# A nanobody against the helices and loop of an ABC transporter subunit

A glutamate sits in a short loop beside a helical surface of the target, an ABC transporter ATP-binding protein from the Streptomyces griseus group. The starting nanobody approached this residue with both its framework and its complementarity-determining regions (CDRs).

Target sequence: MDFRCRPGTITALVGASGSGKTTVANLAARLWDVDSGAVRIGGADVRDLGSDRVMGLVTTVHQDVYLFDGTVRFNVTLGRPEATDAEVWAALAAAQCDDMVRALPGGLGHQLADGGSGLSGGQRQRLSIARALLKDSPVLILDEAVAAVDPRTEARIQEALARLVAGRTTVVIAHRLDTVREVDRIVVLAGGAVEAAGTHDELFTTSPTYRALLDTHSTQDVPTV

Starting nanobody: QVQLVESGGGLVQAGGSLRLSCTASGRTFDDYGMAWFRQAPGKERDRVSAIRPSGSGTWYHDSVKGRFTISRDNAKNTVYLQMNSLKPEDTAVYYCAASSRIFFSEESDYDYWGQGTQVTVSS

The two are predicted to dock like this:
């Protein structure tokens, strides 16, 4: 199956399994390699192509944000340590958090500890989006990024994510299927592998697995989250 | 601030065609999902069609599939609704709306709204 995403498009990954972040990351790396013709049929064909090469090609924005001990600048520049302060401030502005960082004691030099526990969840998430903007990976994975958003900061995070997604190949791990009907493509995962891909209308016609995930026969089925 | 201005509404005979346009002010039009809503007299406002920022992901209400086509020209900050084979039940005020969200299937997901343009389809 040829799985190629154009820049600026969104592909949703949907599946019945309670597959974790690691499973989705493995599939995303595998899907990327199919495009290059380096994929071996079946299994873990995306073997280590080089130390950390797959990690340099993919950035994931998680619901649970990891901030390391160190300055705000250190955390934002993890993927591009050579970034100038001007580039860092541009990334923070695009992520809707430059005003928050300017208000912190020491600004970019503000010390974060304990996973950034002195910041709200929405503030930590916007810093992680700035980090992703600056890293500028060709493939972006959004893992439940919208589902845990604090309502009062939801609009700012949505705006930051829209800026991050613009012009990039994006894969979204979808847990609410009624909201993904309008994505550019849907990829159906079953048994750890790609079973089908297409638009909502195509998959609704051609994929029993997709129809079951939508719970369109709802009288006996319990939807899997 | 983003302002949306609709145009192209009017009176048309059943079976005819109209093309609605919605032009956005602002520099970030390319980042917005766009939609057309309509509200007939005495009815709730319903989403008619939607289009992703890329222009490739589209959605249509079942009542208009095959007759209406949404498109966008990001260079002109404009979204279009081509309405063919119009029926009297298509008579409504049509609204353009924009969303800064990644997913925008609900009316509450749209942050910016036009003032609307009247479409009247006579039999």
């Amino acid at each position: 199956m040829d799985f190629r995403c154009r820049p600026g498009t969104i592909t949703a990954l949907v599946g019945a399994s309670g597959s974790g972040k690691t499973t989705v990351a493995n599939l995303a790396a595998r899907l990327w390699d199919v495009d290059s013709g380096a994929v071996r049929i079946g299994g873990a064909d995306v073997r280590d192509l080089g130390s950390d090469r797959v990690m340099g090609l993919v950035t994931t924005v998680h619901q649970d944000v990891y901030l390391f001990d160190g300055t705000v600048r250190f955390n934002v520049t993890l993927g591009r340590p050579e970034a100038t302060d001007a580039e860092v401030w541009a990334a923070l502005a695009a992520a809707q958090c430059d005003d928050m960082v300017r208000a912190l004691p020491g600004g970019l030099g503000h010390q974060l500890a304990d996973g950034g526990s002195g910041l709200s969840g929405g503030q930590r998430q916007r810093l992680s989006i700035a980090r992703a903007l600056l890293k500028d990976s060709p493939v972006l994975i959004l893992d439940e990024a919208v589902a845990a958003v604090d309502p009062r900061t939801e609009a700012r995070i949505q705006e930051a994510l829209a800026r991050l997604v613009a012009g990039r190949t994006t894969v979204v791990i979808a847990h609410r299927l009624d909201t993904v009907r309008e994505v550019d493509r849907i990829v159906v995962l079953a048994g750890g592998a790609v079973e089908a891909a297409g638009t909502h209308d195509e998959l609704f016609t051609t994929s029993p697995t997709y129809r079951a995930l939508l719970d369109t026969h709802s009288t006996q089925d319990v939807p899997t989250v | 601030q983003v302002q949306l201005v609709e145009s192209g509404g009017g009176l048309v005979q059943a079976g005819g065609s109209l093309r609605l346009s919605c032009t956005a002010s602002g520099r970030t039009f390319d980042d917005y999902g766009m939609a057309w809503f309509r509200q007939a007299p005495g009815k709730e406002r319903d989403r008619v069609s939607a289009i992703r920022p890329s222009g490739s992901g589209t959605w249509y209400h079942d009542s208009v599939k095959g007759r209406f086509t949404i498109s966008r020209d990001n260079a002109k900050n404009t979204v279009y609704l081509q309405m063919n084979s119009l029926k009297p039940e298509d008579t409504a005020v049509y609204y353009c709306a924009a969303s800064s969200r990644i997913f925008f299937s609900e009316e509450s997901d749209y942050d910016y709204w036009g003032q609307g343009t009247q479409v009247t389809v006579s039999s």

Residues are numbered sequentially along each chain, without an antibody numbering scheme. All structures and binding effects described here were predicted by computation, and none was measured.

The glutamate, Glu182, shared its loop with Val183 and Asp184. In the nanobody's CDR2, Arg52 lay against Glu182 and Val183, Trp59 rested on Glu182, and Ser54, Ser56 and the backbone of Gly57 hydrogen-bonded to Asp184. Framework residues Arg47 and Lys65 formed salt bridges with target Glu182 and Asp201, respectively. In CDR3, Arg101 met target Gln158, Ile102 met target Ile10, Leu161 and Val165, and Phe103 met target Thr179.

## The acidic loop and its surroundings

The first variant, Ser105→Ala in CDR3, was predicted to bind much worse than the starting design. The serine had only grazed target Glu182, yet with alanine the nanobody could not be placed reliably. So faint a contact does not explain the size of the loss.

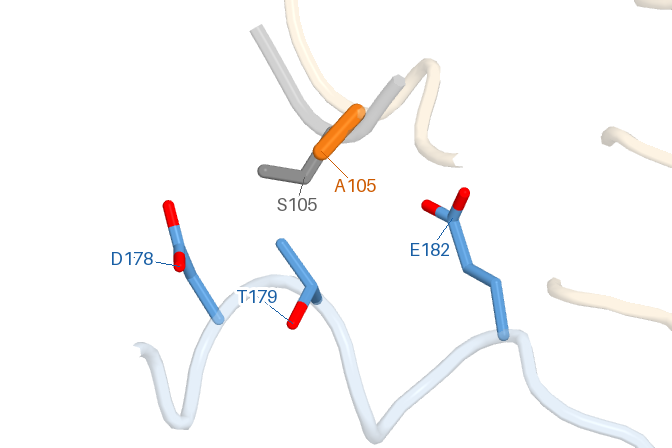
Ser105→Ala near target Asp178, Thr179 and Glu182, with the old side chain in gray, the new one in orange and target residues in blue. In every panel, a dashed line is a polar contact in that particular model; the description keeps to bonds found in a majority of the models.

The CDR2 substitutions Ser54→His, Ser56→Tyr and Trp59→His were together predicted to diminish binding relative to the start. Both serines had hydrogen-bonded to target Asp184, and the tryptophan had covered target Glu182. No dependable complex emerged. Bulky rings may have been unable to reproduce the serines' close approach to the carboxylate, although the loss of tryptophan could also have mattered.

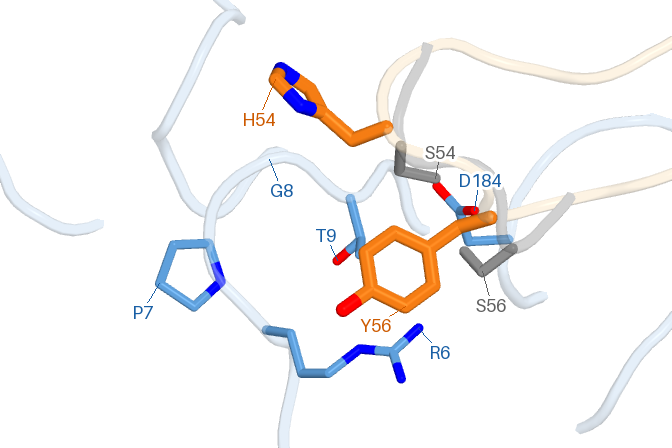
Ser54→His and Ser56→Tyr, overlaid on the earlier pose, near target Arg6, Thr9 and Asp184.

A variant combining Asp31→Asn, Ser54→Asn and Ser100→Thr was predicted to bind far worse than the start, and its position on the target was uncertain. Asp31 in CDR1 had skimmed target Ala166, and Ser100 in CDR3 had skimmed target Gln158, Glu159 and Ala162. The bond from Ser54 to target Asp184 was the clearest contact at risk, but its role was not isolated.

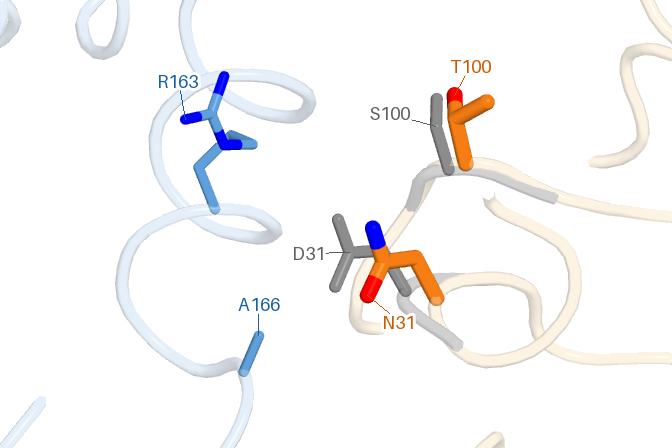
Ser100→Thr and Asp31→Asn, shown with target Arg163 and Ala166.

On its own, Gly57→His in CDR2 was predicted to diminish binding sharply. The glycine backbone had hydrogen-bonded to target Asp184, whereas the histidine variant had no convincing bound arrangement. The imidazole may have suited this local setting poorly, though the contacts do not show why.

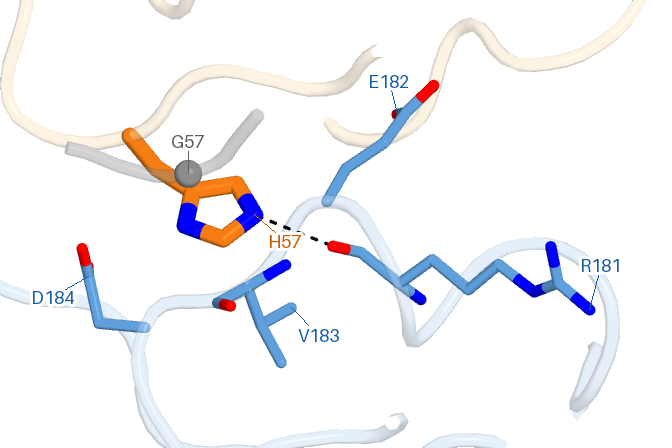
Gly57→His beside target Arg181, Glu182, Val183 and Asp184.

With Gly57→Arg, Phe103→Met and Phe104→Leu, the nanobody was again predicted to bind much worse. Besides altering the residue next to target Asp184, this variant removed the CDR3 rings that had rested on target Thr179 and brushed target Glu182. Without a trustworthy structure, the effects on the two CDRs could not be separated.

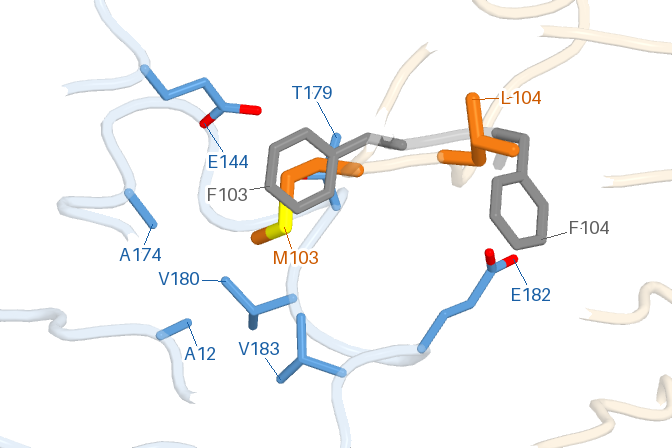
Phe103→Met and Phe104→Leu among target residues including Thr179, Val180 and Glu182.

Ser54→Asp, Arg101→Glu and Ser105→Gln were jointly predicted to diminish binding greatly, leaving no well-defined complex. The original residues had met target Asp184, Gln158 and, faintly, Glu182. Charge repulsion is a plausible cause, since the variant brought new carboxylates to an acidic surface, one of them in place of a hydrogen-bond partner of Asp184.

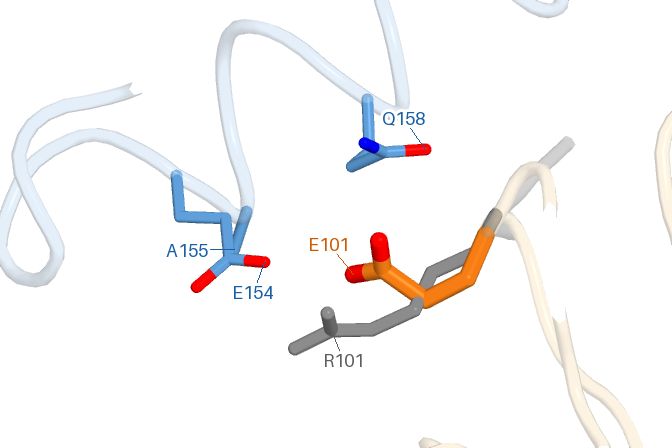
Arg101→Glu, overlaid on the earlier pose, near target Glu154, Ala155 and Gln158.

## The CDR2 arginine

The variant carrying Arg52→Ser, Ser56→Trp and Arg101→Tyr was predicted to bind far worse than the start. Its own contacts were uncertain. Serine was probably too short to span target Glu182 and Val183 as arginine had, while the new rings replaced residues that had engaged target Asp184 and Gln158.

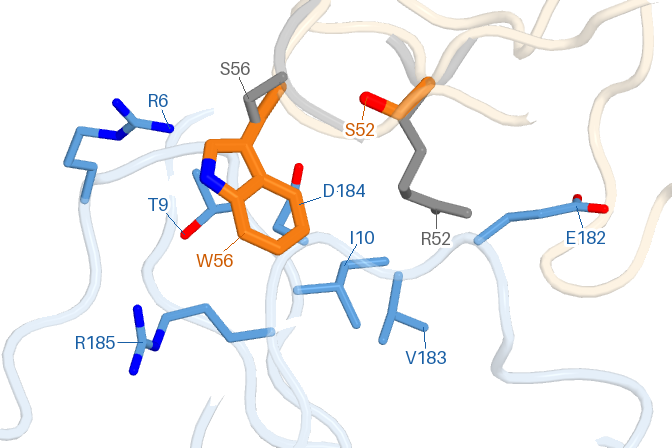
Ser56→Trp and Arg52→Ser, superimposed on the earlier pose, near target Ile10, Glu182, Val183 and Asp184.

Arg52→Lys, Ser100→Arg and Arg101→Asn were also predicted to diminish binding severely. Lysine kept the positive charge at the position facing target Glu182, but the nanobody found no reliable placement. Either its different shape or the CDR3 changes opposite target Gln158 and Glu159 could have been responsible.

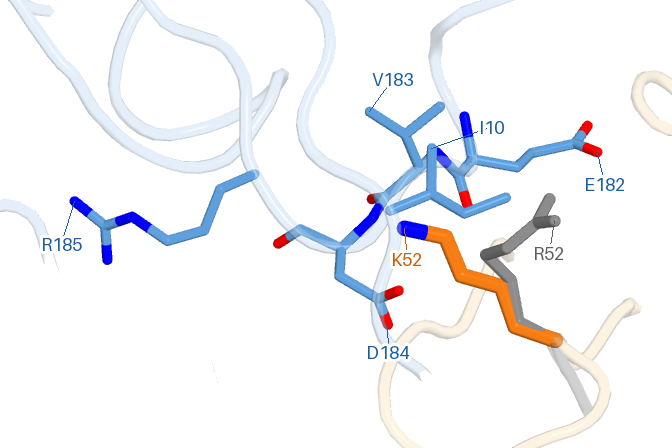
Arg52→Lys, superimposed on the earlier pose, beside target Ile10, Glu182 and Val183.

The single substitution Arg52→His gave a variant predicted to bind much worse, with no settled position on the target. Histidine is shorter than arginine and mostly uncharged, which suggests that reach, charge or both mattered against target Glu182 and Val183. The starting nanobody remained the best design so far.

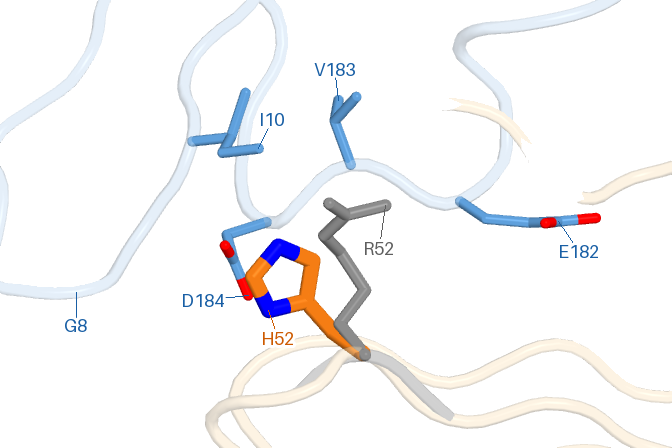
Arg52→His, overlaid on the earlier pose, near target Ile10, Glu182, Val183 and Asp184.

## The hydrophobic patch beneath CDR3

Ile102→Leu was predicted to boost binding greatly. Leucine kept the contacts with target Ile10, Leu161 and Val165, added target Ala162, and hydrogen-bonded through its backbone to target Gln158. Elsewhere, nanobody Trp59 reached target Arg181, Ser100 hydrogen-bonded to target Glu159, and the Phe104 backbone did so to target Glu182.

Leucine is the same size as isoleucine but branches one carbon farther from the backbone, a difference that may have let CDR3 settle more closely against the helix. The substitution was carried forward.

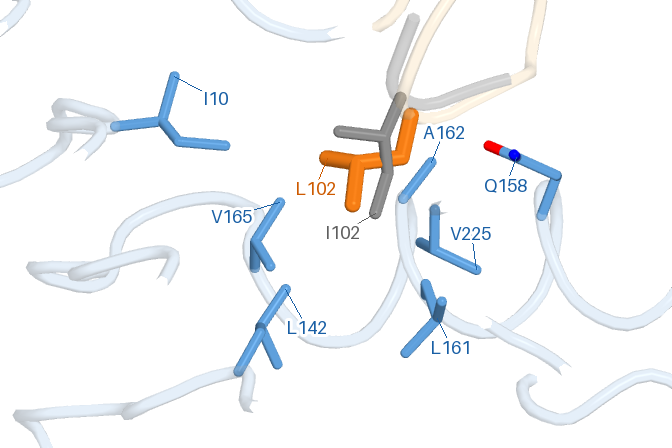
Ile102→Leu among target Ile10, Gln158, Leu161, Ala162 and Val165.

## The surface of the target loop

Added to the Leu102 design, Tyr32→Ala, Gly57→Phe and Ser100→Leu gave a variant predicted to bind better. Position 32 in CDR1 had no lasting target contact before or after. Phe57 exchanged the glycine's backbone bond to target Asp184 for packing against target Glu182 and Val183, and Leu100 lay against target Glu159 where serine had hydrogen-bonded. Nanobody Ser54 lost its bond to Asp184, while Arg52 shifted from lying along the loop to bonding with the Glu182 backbone.

The added nonpolar contact may have outweighed the lost hydrogen bonds, although no single substitution could be credited. All three entered the best design so far.

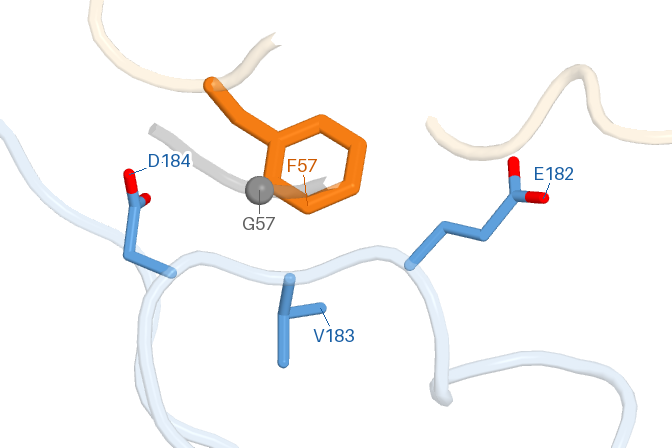
Gly57→Phe beside target Glu182, Val183 and Asp184.

Against that design, Phe57→Tyr, Arg101→Ile and Ser105→Tyr were predicted to diminish binding sharply. Tyr57 lay along the loop and hydrogen-bonded to the backbone of target Arg181. Ile101 kept target Gln158 but traded Ala155 for Glu159. Tyr105 pressed against target Asp178, Thr179 and Glu182 and bonded to the Thr179 backbone.

However, nanobody Arg52 lost its bond to target Glu182, and Phe103 lost touch with target Val172. The new contacts may therefore have come at the cost of displacing more useful ones.

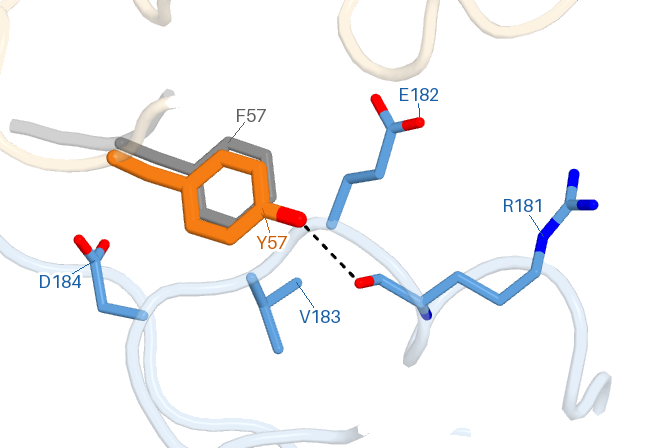
Phe57→Tyr with target Arg181, Glu182, Val183 and Asp184.

With Phe57→Asn alone, the nanobody was predicted to bind worse. Asparagine hydrogen-bonded to the backbone of target Glu182 and Val183 where the ring had packed. Nanobody Phe103 also gained contact with Val183, and the Phe104 backbone bonded to Glu182. These gains apparently did not make up for the ring's broad nonpolar surface, and Phe57 stayed.

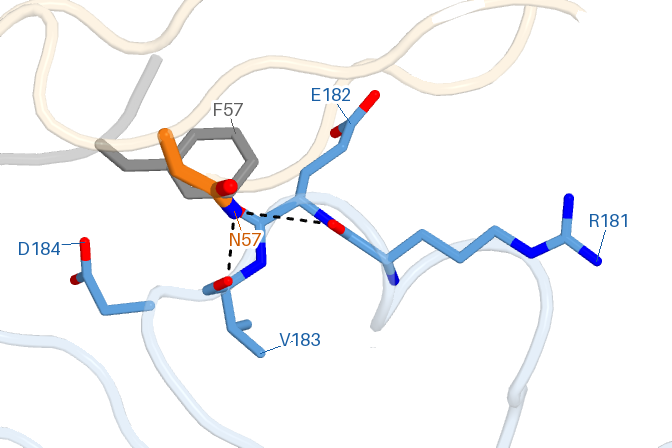
Phe57→Asn next to target Arg181, Glu182, Val183 and Asp184.

## The flanks of CDR3

Asp31→Ile, Leu100→Ile and Phe103→Ile produced a variant predicted to bind much worse than the best design so far. Ile31 made fuller contact with target Arg163 and reached Ala162, and Ile100 still met target Glu159. Ile103 kept target Thr179 but lost the phenylalanine's contacts with Val172 and Val180 and its backbone bond to Gln158.

Nearby, nanobody Arg101 lost target Ala155, and Leu102 lost both target Leu161 and its bond to the Gln158 backbone. Removing the ring, or branching close to the backbone at positions 100 and 103, may have unseated CDR3.

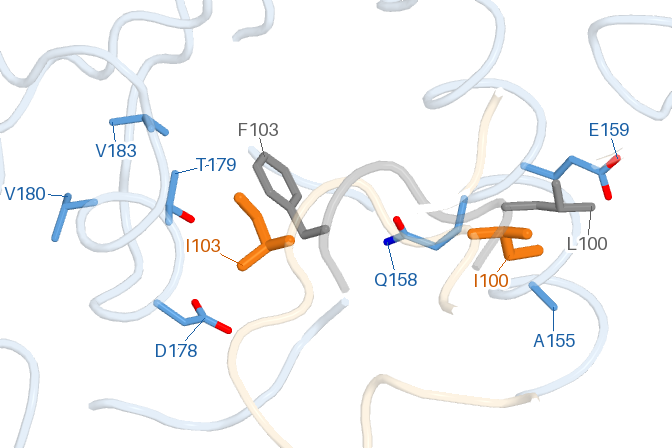
Phe103→Ile and Leu100→Ile near target Gln158, Glu159, Thr179 and Val180.

The combination of Asp30→Ser, Ser105→Arg and Glu106→Lys was predicted to boost binding. Positions 30 and 106 made no persistent target contact in either form. Where Ser105 had only brushed target Asp178 and Glu182, Arg105 lay against Glu182, though close to the like charge of target Arg181.

Each substitution made the nanobody more positive, which may have suited this largely acidic site. Their separate contributions were unknown, and all three were kept.

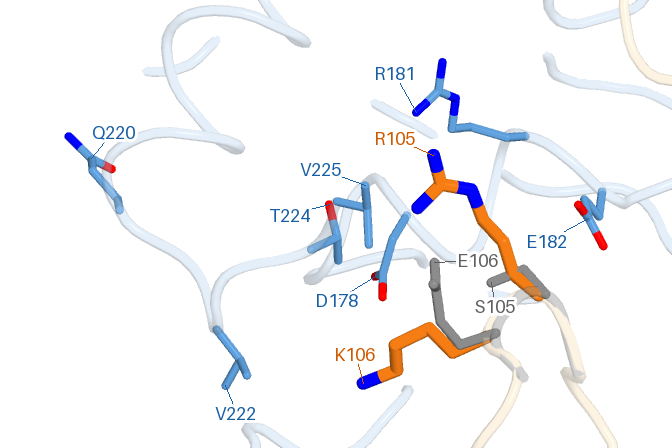
Ser105→Arg and Glu106→Lys with target residues including Asp178, Arg181 and Glu182.

## The whole interface

The best design overall carried Asp30→Ser, Tyr32→Ala, Gly57→Phe, Ser100→Leu, Ile102→Leu, Ser105→Arg and Glu106→Lys. It was predicted to bind far better than the starting nanobody, and its interface was modelled with confidence.

Final nanobody: QVQLVESGGGLVQAGGSLRLSCTASGRTFSDAGMAWFRQAPGKERDRVSAIRPSGSFTWYHDSVKGRFTISRDNAKNTVYLQMNSLKPEDTAVYYCAASLRLFFRKESDYDYWGQGTQVTVSS

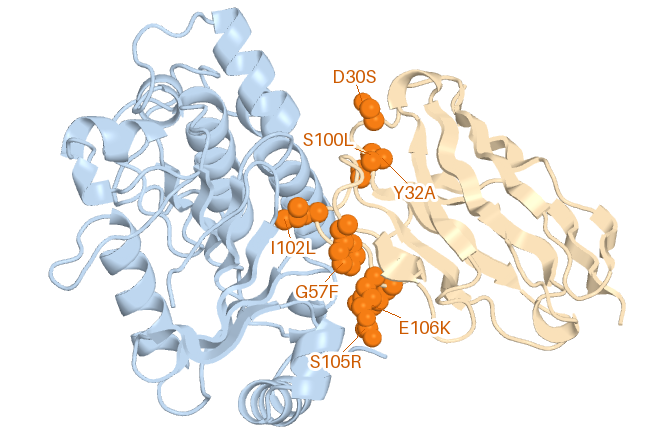
The final complex, with the target in pale blue, the nanobody in pale orange and side chains that differ from the start as orange spheres.

On the helical side of the site, the predictions favored a closely seated CDR3. Leucine at position 102 had the clearest support, lying on target Leu161, Ala162 and Val165, while its backbone and that of Phe103 bonded to target Gln158. Nanobody Leu100, Arg101 and Phe103 covered target Glu159, Ala155 and Thr179, respectively, although none was varied alone.

At the acidic loop, the predictions favored arginine at nanobody position 52 and phenylalanine at 57. The best design also retained the small hydroxyl side chain of Ser56 against target Asp184 and the framework salt bridges from Arg47 and Lys65, and it carried more positive charge at the periphery.

The predictions went against histidine at 52 or 57, asparagine at 57 and alanine at 105. Less certainly, because these changes came only in combinations, they also argued for avoiding new acidic side chains, bulky rings at 56 and loss of the aromatic ring at 103.